The target is Ribonuclease P protein component from Candidatus Woesebacteria.

Target sequence: MLSKENRLSAKDNFDRIKKEGKTFQAESFSAVLYKREDDQPIRIGIIISNKISKSAVARNRIKRILKEILLPNIALLKKGYSLIFLVKRKVILKTKEDLRLDMTILLEKMELKNEKNN

Starting nanobody, numbered sequentially along its chain: QVQLVESGGGLVQAGGSLRLSCAASESTLSFYAMGWFRQAPGPEREFVATIIWSVGYTYYRNSVKGRFTISRDNAKNTVYLQMNNMKPEDTAVYYCAASNGLLLRGAEYYAYWGQGTQVTVSS

In silico complex, binder last:
């Protein structure tokens, strides 16, 4: 489970993040990356529409898997960003390992890692 | 404990080719990625290339793209770095590295390291 400092909450402006953020694509989900004006830890939200699955249990399982994938890496991501993952229908057919790969692809595209060399 | 052993370093003329190998002492199935870093005179190890073990996807430093190719042999628990059209600026100690994390391009993301092999490119 992500700590409170790493979670987007009701106080965050989701509409502003979606409108002003930059969108990146992978097969199982897309991500909207928004640069904040502070240097606080990254904040992350995961959105799964009822159109993807009407089962709340299934949607919560998908959210849990994505959080488990992100958790070991959270402290290594750049500060001062808000990040929304928008889950796609294909997620239903993916293994945890497939989701790890899609996450790697997105993190590479977003350049959120604290790297000095490219 | 996992050990990574590099081989294939040496002296090569500019424009020449060299192939590095890195064998893992245990199954690489527990690693997410294996790759290569290099260190010229100076404090930092520079990312060169990495491969995601399960799917074979590759990532390169921009300055080596098109000249270097990383590959793997699952049966031998080995990664290779084929270095073509080599330049004097490629001169460095090359290190094999392995990671269980999602982040690929920084030395700080890799937990396992080889001892290094010297590569020298003469004009």
């Amino acid at each position: 489970m992500l700590s409170k400092e790493n979670r987007l909450s009701a106080k965050d402006n989701f509409d502003r993040i979606k409108k002003e953020g930059k969108t990146f694509q992978a097969e199982s989900f897309s991500a909207v990356l928004y640069k904040r004006e502070d240097d606080q830890p990254i904040r992350i939200g995961i959105i799964i529409s009822n159109k993807i699955s009407k089962s709340a249990v299934a949607r919560n399982r998908i959210k849990r898997i994505l959080k488990e994938i992100l958790l070991p890496n959270i402290a290594l991501l750049k500060k001062g960003y808000s990040l929304i993952f928008l889950v796609k229908r294909k997620v239903i057919l993916k293994t945890k390992e497939d989701l790890r790969l899609d996450m790697t692809i997105l993190l590479e595209k977003m350049e959120l890692k604290n790297e000095k060399n490219n | 404990q996992v050990q990574l052993v590099e081989s294939g370093g040496g002296l090569v003329q500019a424009g020449g080719s060299l192939r590095l190998s890195c064998a893992a002492s245990e199954s690489t199935l527990s690693f997410y990625a294996m790759g290569w870093f290099r260190q010229a005179p100076g404090p930092e190890r520079e990312f060169v290339a990495t491969i995601i073990w399960s799917v074979g996807y590759t990532y390169y430093r921009n300055s080596v793209k098109g000249r270097f190719t990383i590959s793997r042999d699952n049966a031998k628990n080995t990664v290779y770095l084929q270095m073509n059209n080599m330049k004097p600026e490629d001169t460095a100690v090359y290190y094999c590295a392995a990671s269980n994390g999602l982040l690929l391009r920084g030395a700080e993301y890799y937990a396992y390291w080889g001892q290094g092999t010297q590569v020298t490119v003469s004009s």

All structures and binding effects described here were predicted by computation, and none was measured.

## Variant 1: Y109N

The change Y109N, in the binder's CDR3, ranked lower than the starting design, which remained the template. Tyr109 had rested against the target's Leu76 and Lys113. Asparagine is shorter and more polar, so it may have covered that surface less well, but the variant could not be placed reliably enough to confirm this.

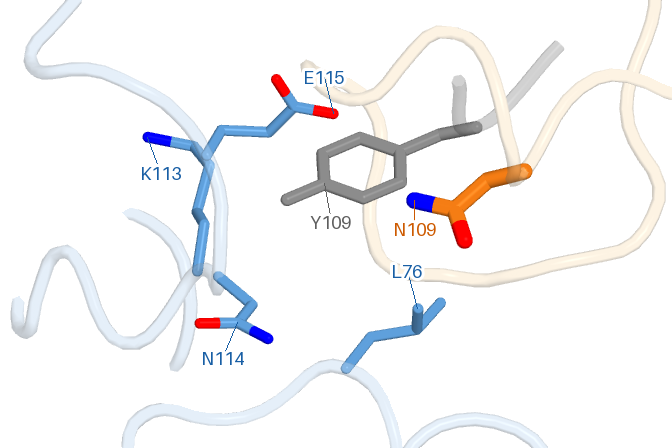
Y109N, with the old side chain in gray, the new one in orange, and target residues Leu76, Lys113, Asn114 and Glu115 in blue. Throughout, dashed lines are the polar contacts of just the one model drawn; the text counts only contacts that most of the models share.

## Variant 2: G101S

G101S, also in CDR3, was predicted to stabilize the complex and was carried forward. Gly101 had only grazed the target's Asn73, whereas serine formed a hydrogen bond with it. The backbone of the neighboring binder residue, Leu102, also gained a hydrogen bond to target Thr104. A small hydroxyl side chain suits an asparagine partner, and replacing a flexible glycine may also have steadied the loop.

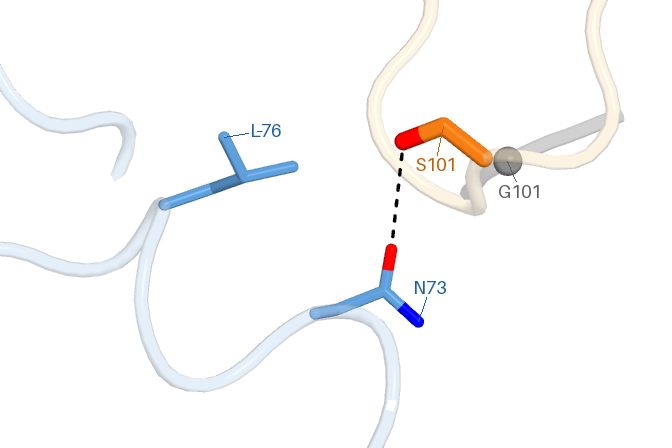
G101S beside target residues Asn73 and Leu76.

## Variant 3: L102S

With L102S in CDR3, the design ranked far lower than the template. Leu102 had nestled among the target's Ile69, Asn73, Arg100, Met103 and Leu107, while its backbone hydrogen-bonded to Asn73 and Thr104. No dependable bound arrangement emerged for serine. It offers the same backbone groups, so the likely cost was the loss of a nonpolar side chain filling a largely hydrophobic site.

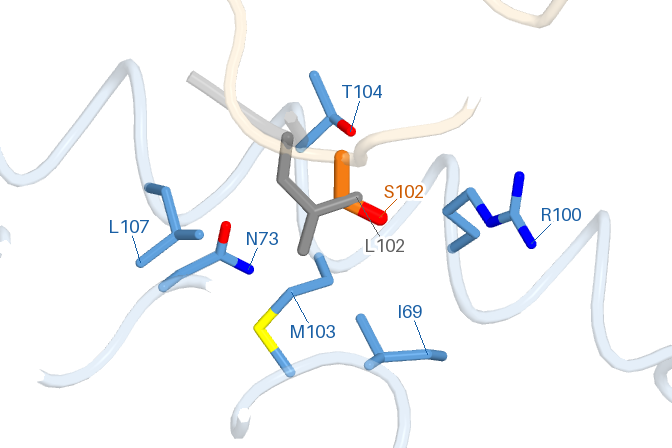
L102S among target residues Ile69, Asn73, Arg100, Met103, Thr104 and Leu107.

## Variant 4: R105Y

The CDR3 change R105Y was predicted to destabilize the complex greatly and was dropped. Arg105 had formed a salt bridge with the target's Glu108, and the tyrosine variant's position on the target was uncertain. The change both removed a charge and introduced a rigid ring, so this variant alone could not show which mattered.

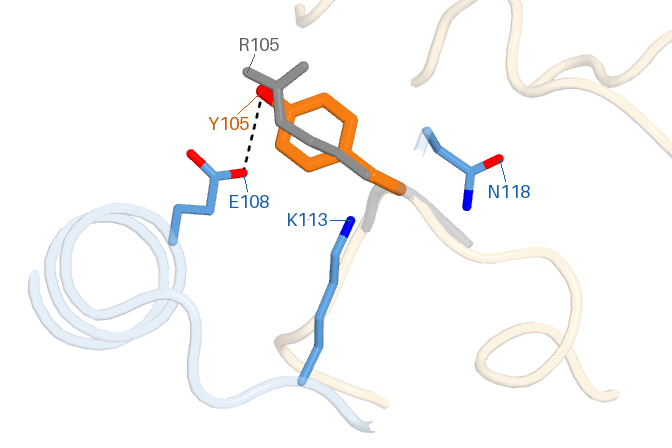
R105Y with target residues Glu108, Lys113 and Asn118.

## Variant 5: Y109F

Y109F ranked lower, and the template kept its tyrosine. In this template the binder's Tyr109 lay against target Leu76, with no hydrogen bond to the target. Phenylalanine retains the ring and lacks only the hydroxyl, yet the variant yielded no trustworthy model of the complex. The contacts did not explain the loss.

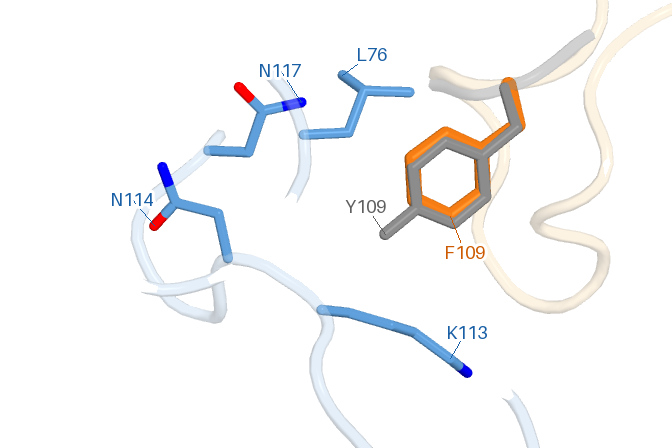
Y109F near target residues Leu76, Lys113, Asn114 and Asn117.

## Variant 6: L103F

Enlarging a CDR3 side chain through L103F gave a design that ranked higher and became the template, now carrying G101S and L103F. Leu103 had touched the target's Leu76, Leu77 and Leu107. Phenylalanine kept these contacts and also reached target Lys113.

The broader ring probably covered the leucine patch more fully, and the hydrocarbon portion of a lysine can extend such a surface. The gain came even though the backbone of binder Leu102 lost its hydrogen bond to target Thr104.

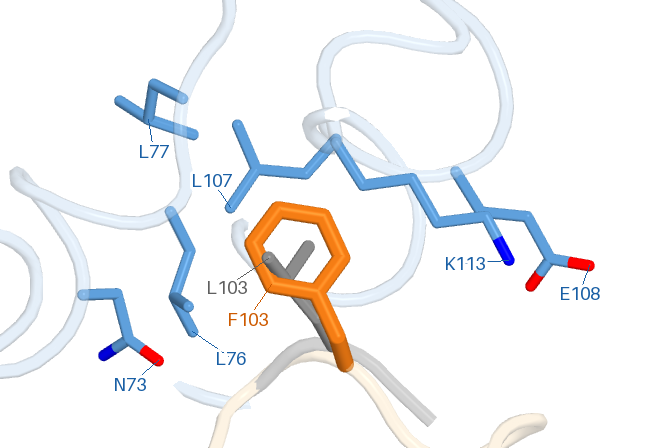
L103F with target residues including Leu76, Leu77, Leu107 and Lys113.

## Variant 7: S101R

S101R left the ranking about the same, so serine stayed in the template. The hydrogen bond from binder Ser101 to target Asn73 gave way to one from arginine to the backbone of target Pro72, and the longer chain leaned on target Leu76. Binder Leu102 also recovered its backbone bond to target Thr104. The new contacts apparently balanced the lost one, suggesting that this position can accommodate hydrogen-bonding side chains of quite different lengths.

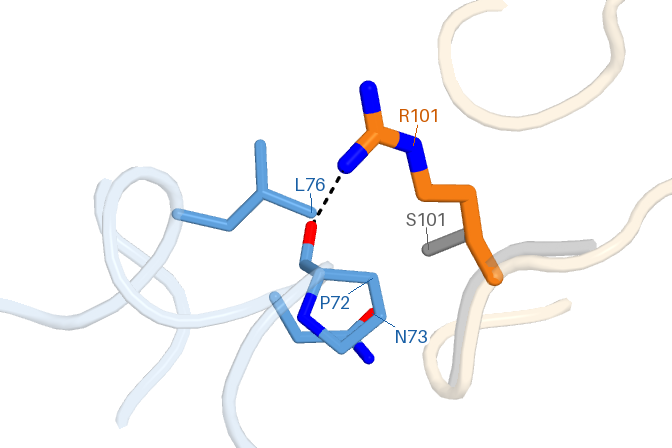
S101R alongside target residues Pro72, Asn73 and Leu76.

## Variant 8: Y57V

In CDR2, Y57V was predicted to destabilize the complex and was not kept. Tyr57 had spanned the target's Leu101 and Ile105, which lie about a helical turn apart. Valine reached only Leu101. Although hydrophobic, it seemed too short to cover both, and a new contact between binder Leu104 and target Thr104 did not make up the difference.

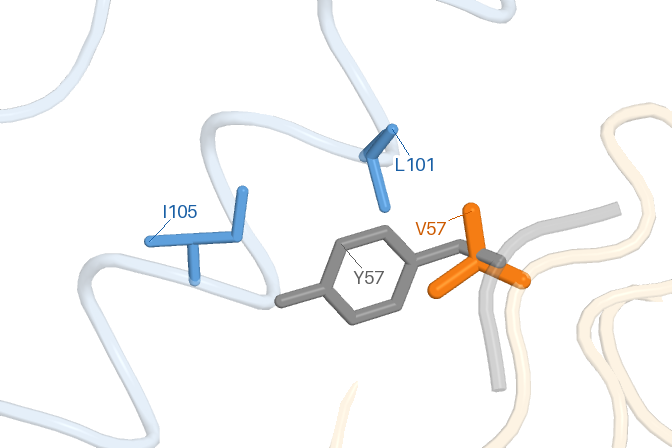
Y57V with target residues Leu101 and Ile105.

## Variant 9: Y32I

The CDR1 change Y32I ranked far lower than the template. Tyr32 had lain along the target's Arg100 and formed hydrogen bonds to that residue's backbone and to target Thr104. The isoleucine variant had no reliable placement. Its branched side chain offers neither a flat face nor a hydroxyl, so it probably gave up both the fit and the polar anchoring.

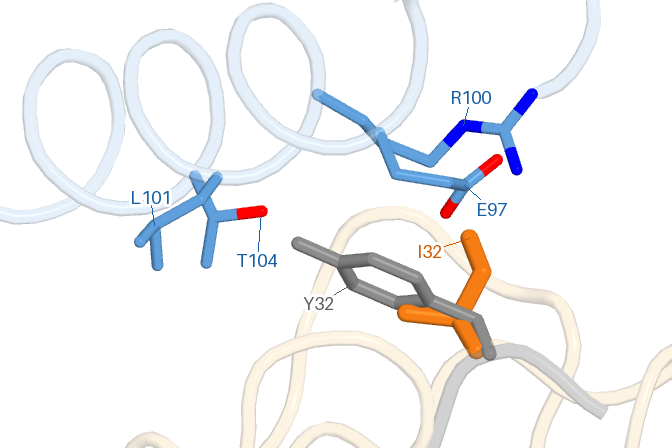
Y32I laid onto the template's pose, with target residues Glu97, Arg100, Leu101 and Thr104.

## Variant 10: Y32F

Removing only the hydroxyl, through Y32F, gave a variant that ranked lower and was set aside. The ring still sat against the target's Arg100 and Thr104, but the hydrogen bonds to them were gone. Elsewhere, binder Ser54 lost its hydrogen bond to target Glu97, while binder Leu102 regained its backbone bond to target Thor104. The penalty was smaller than with isoleucine, which suggests that the ring and the hydroxyl each contributed.

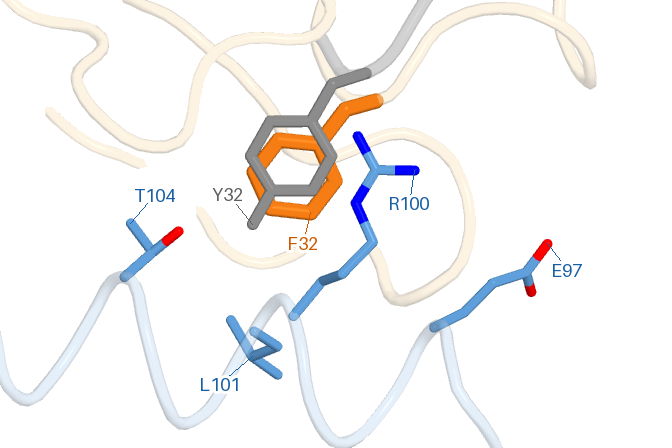
Y32F beside target residues Glu97, Arg100, Leu101 and Thr104.

## Variant 11: L102Q

L102Q was predicted to destabilize the complex severely, leaving the template unchanged. Binder Leu102 had again occupied the site lined by target Ile69, Met103 and Leu107, along with Asn73 and Arg100. With glutamine, the bound geometry was unresolved. Glutamine is much nearer to leucine in size than serine is, so the similar outcome suggests that bulk alone was insufficient and that the site favored leucine's nonpolar character or branched shape.

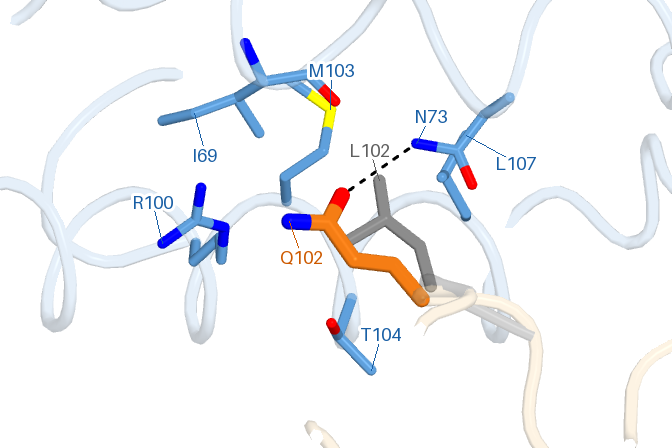
L102Q among target residues Ile69, Asn73, Arg100, Met103, Thr104 and Leu107.

## Variant 12: Y32L

The variant carrying Y32L ranked far lower and was discarded. It could not be positioned with confidence, so what replaced the tyrosine's contacts with target Arg100 and Thr104 was unknown. Leucine branches farther from the backbone than isoleucine but fared similarly. The missing ring and hydroxyl were therefore a likelier cause than the position of the branch.

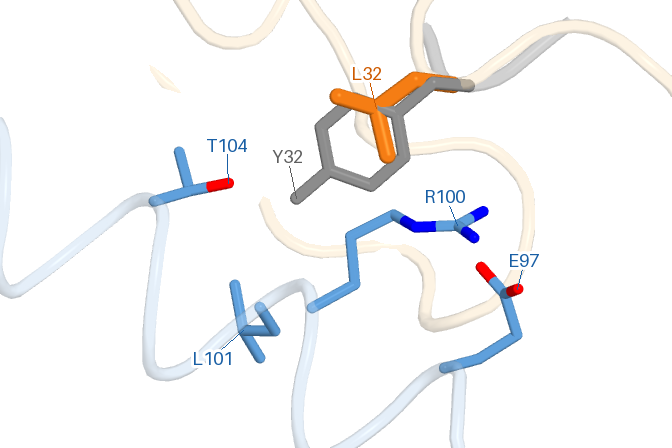
Y32L overlaid on the template's pose, with target residues Glu97, Arg100, Leu101 and Thr104.

## Variant 13: R105S

R105S ranked about level with the template, which retained arginine. The salt bridge to target Glu108 disappeared, and serine instead hydrogen-bonded to target Lys113. Nearby, binder Leu104 gained a contact with target Thr104 and a backbone hydrogen bond to target Glu108, and the backbone of binder Leu102 bonded to Thr104.

The salt bridge thus appeared replaceable when other contacts formed. The large penalty for R105Y, on an earlier template, may have owed more to the ring's shape than to the missing charge.

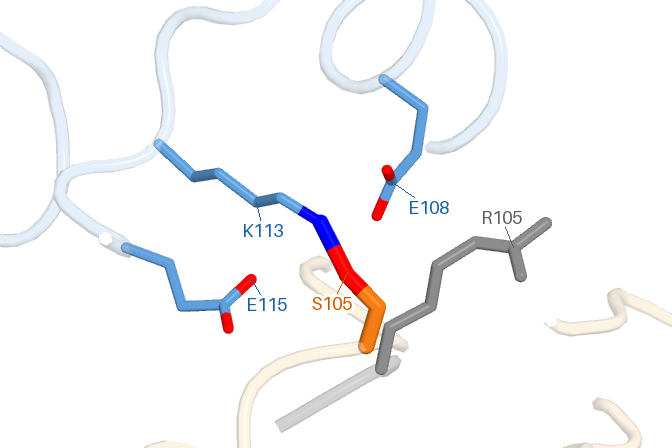
R105S with target residues Glu108, Lys113 and Glu115.

## Variant 14: Y32S

A large destabilization of the complex was predicted for Y32S, and it was not adopted. No convincing bound structure was obtained. Serine has a hydroxyl, but holds it close to the backbone, probably too far from target Arg100 and Thr104 to reproduce the tyrosine's hydrogen bonds. Taken with the other changes at binder position 32, this suggested that the ring served both as a contact surface and as a spacer for the hydroxyl.

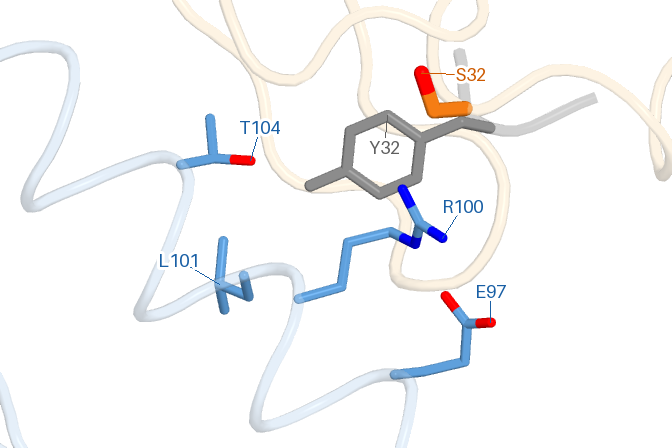
Y32S with target residues Glu97, Arg100, Leu101 and Thr104.

## Variant 15: F103Y

F103Y ranked lower, so phenylalanine stayed in the template. Tyrosine touched the same target residues, Leu76, Leu77, Leu107 and Lys113, although the adjacent binder Leu102 lost its contact with target Arg100. The added hydroxyl found no hydrogen-bonding partner on the target. Placing it against a leucine-rich surface may have cost it favorable contact with water, or nudged the loop out of position.

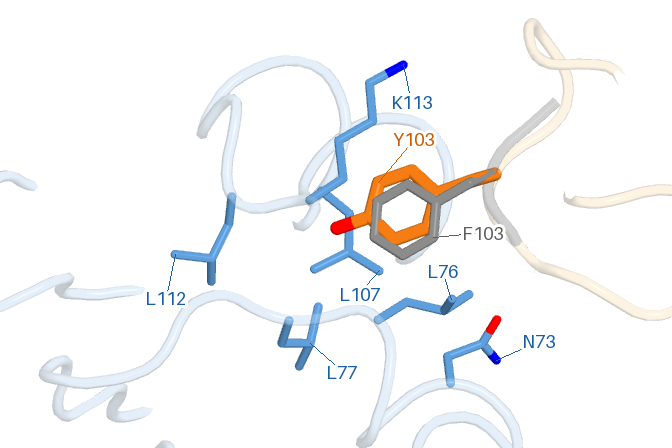
F103Y with target residues including Leu76, Leu77, Leu107, Leu112 and Lys113.

## Variant 16: Y109I

Y109I was predicted to stabilize the complex and entered the template. Tyr109 had contacted the target's Leu76 and Lys113, while isoleucine touched only Lys113. The gains lay elsewhere in CDR3: the backbone of binder Leu102 bonded to target Thr104, and binder Leu104 settled against Thr104 and made a backbone hydrogen bond to target Glu108.

A compact, branched, nonpolar residue may have let the loop seat better, in a way that asparagine and phenylalanine had not on earlier templates. That reading is tentative, since the same neighboring contacts appeared with R105S without raising the rank.

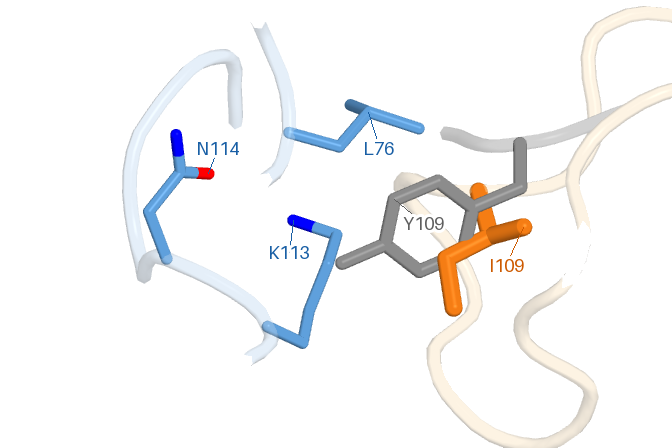
Y109I near target residues Leu76, Lys113 and Asn114.

## The resulting design

The best design combined G101S, L103F and Y109I, all in CDR3. It ranked far higher than the starting nanobody, and its interface was predicted with moderate confidence.

Final sequence: QVQLVESGGGLVQAGGSLRLSCAASESTLSFYAMGWFRQAPGPEREFVATIIWSVGYTYYRNSVKGRFTISRDNAKNTVYLQMNNMKPEDTAVYYCAASNSLFLRGAEIYAYWGQGTQVTVSS

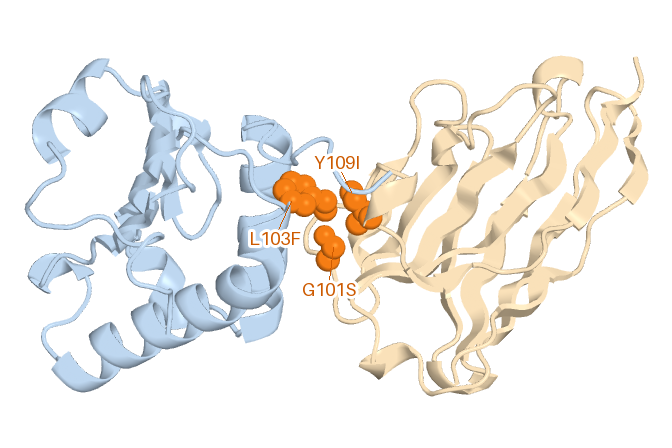
The whole final complex, with the target in pale blue, the binder in pale orange, and the side chains changed by G101S, L103F and Y109I as orange spheres.

## What the predictions favored

The predictions favored a hydrophobic center in CDR3, set against the target's helices. Binder Leu102 filled the site around target Ile69, Met103 and Leu107, and both polar replacements were heavily penalized. Binder Phe103 covered target Leu76, Leu77, Leu107, Leu112 and Lys113 in the final model, and its plain aromatic ring was preferred to either leucine or tyrosine.

Outside CDR3, tyrosines were favored at binder positions 32 and 57. Tyr32 appeared to need both ring and hydroxyl to engage target Arg100 and Thr104. Tyr57 outranked the shorter valine beside target Leu101, although its contact with target Ile105 was absent from the final model. Binder Ser54 and Val55 met target Glu97, and the binder's own Glu108 formed a salt bridge with target Lys113, but these positions and binder Leu104 were never varied.

Around the center, the predictions allowed more choice. Binder position 101 favored a hydrogen-bonding side chain, with serine and arginine about equal. Position 105 accepted arginine or serine, and position 109 did best with isoleucine. The choices to avoid, by these predictions, were polar side chains at 102, an added hydroxyl at 103, valine at 57, tyrosine at 105, asparagine or phenylalanine at 109, and any loss of the ring or hydroxyl at 32.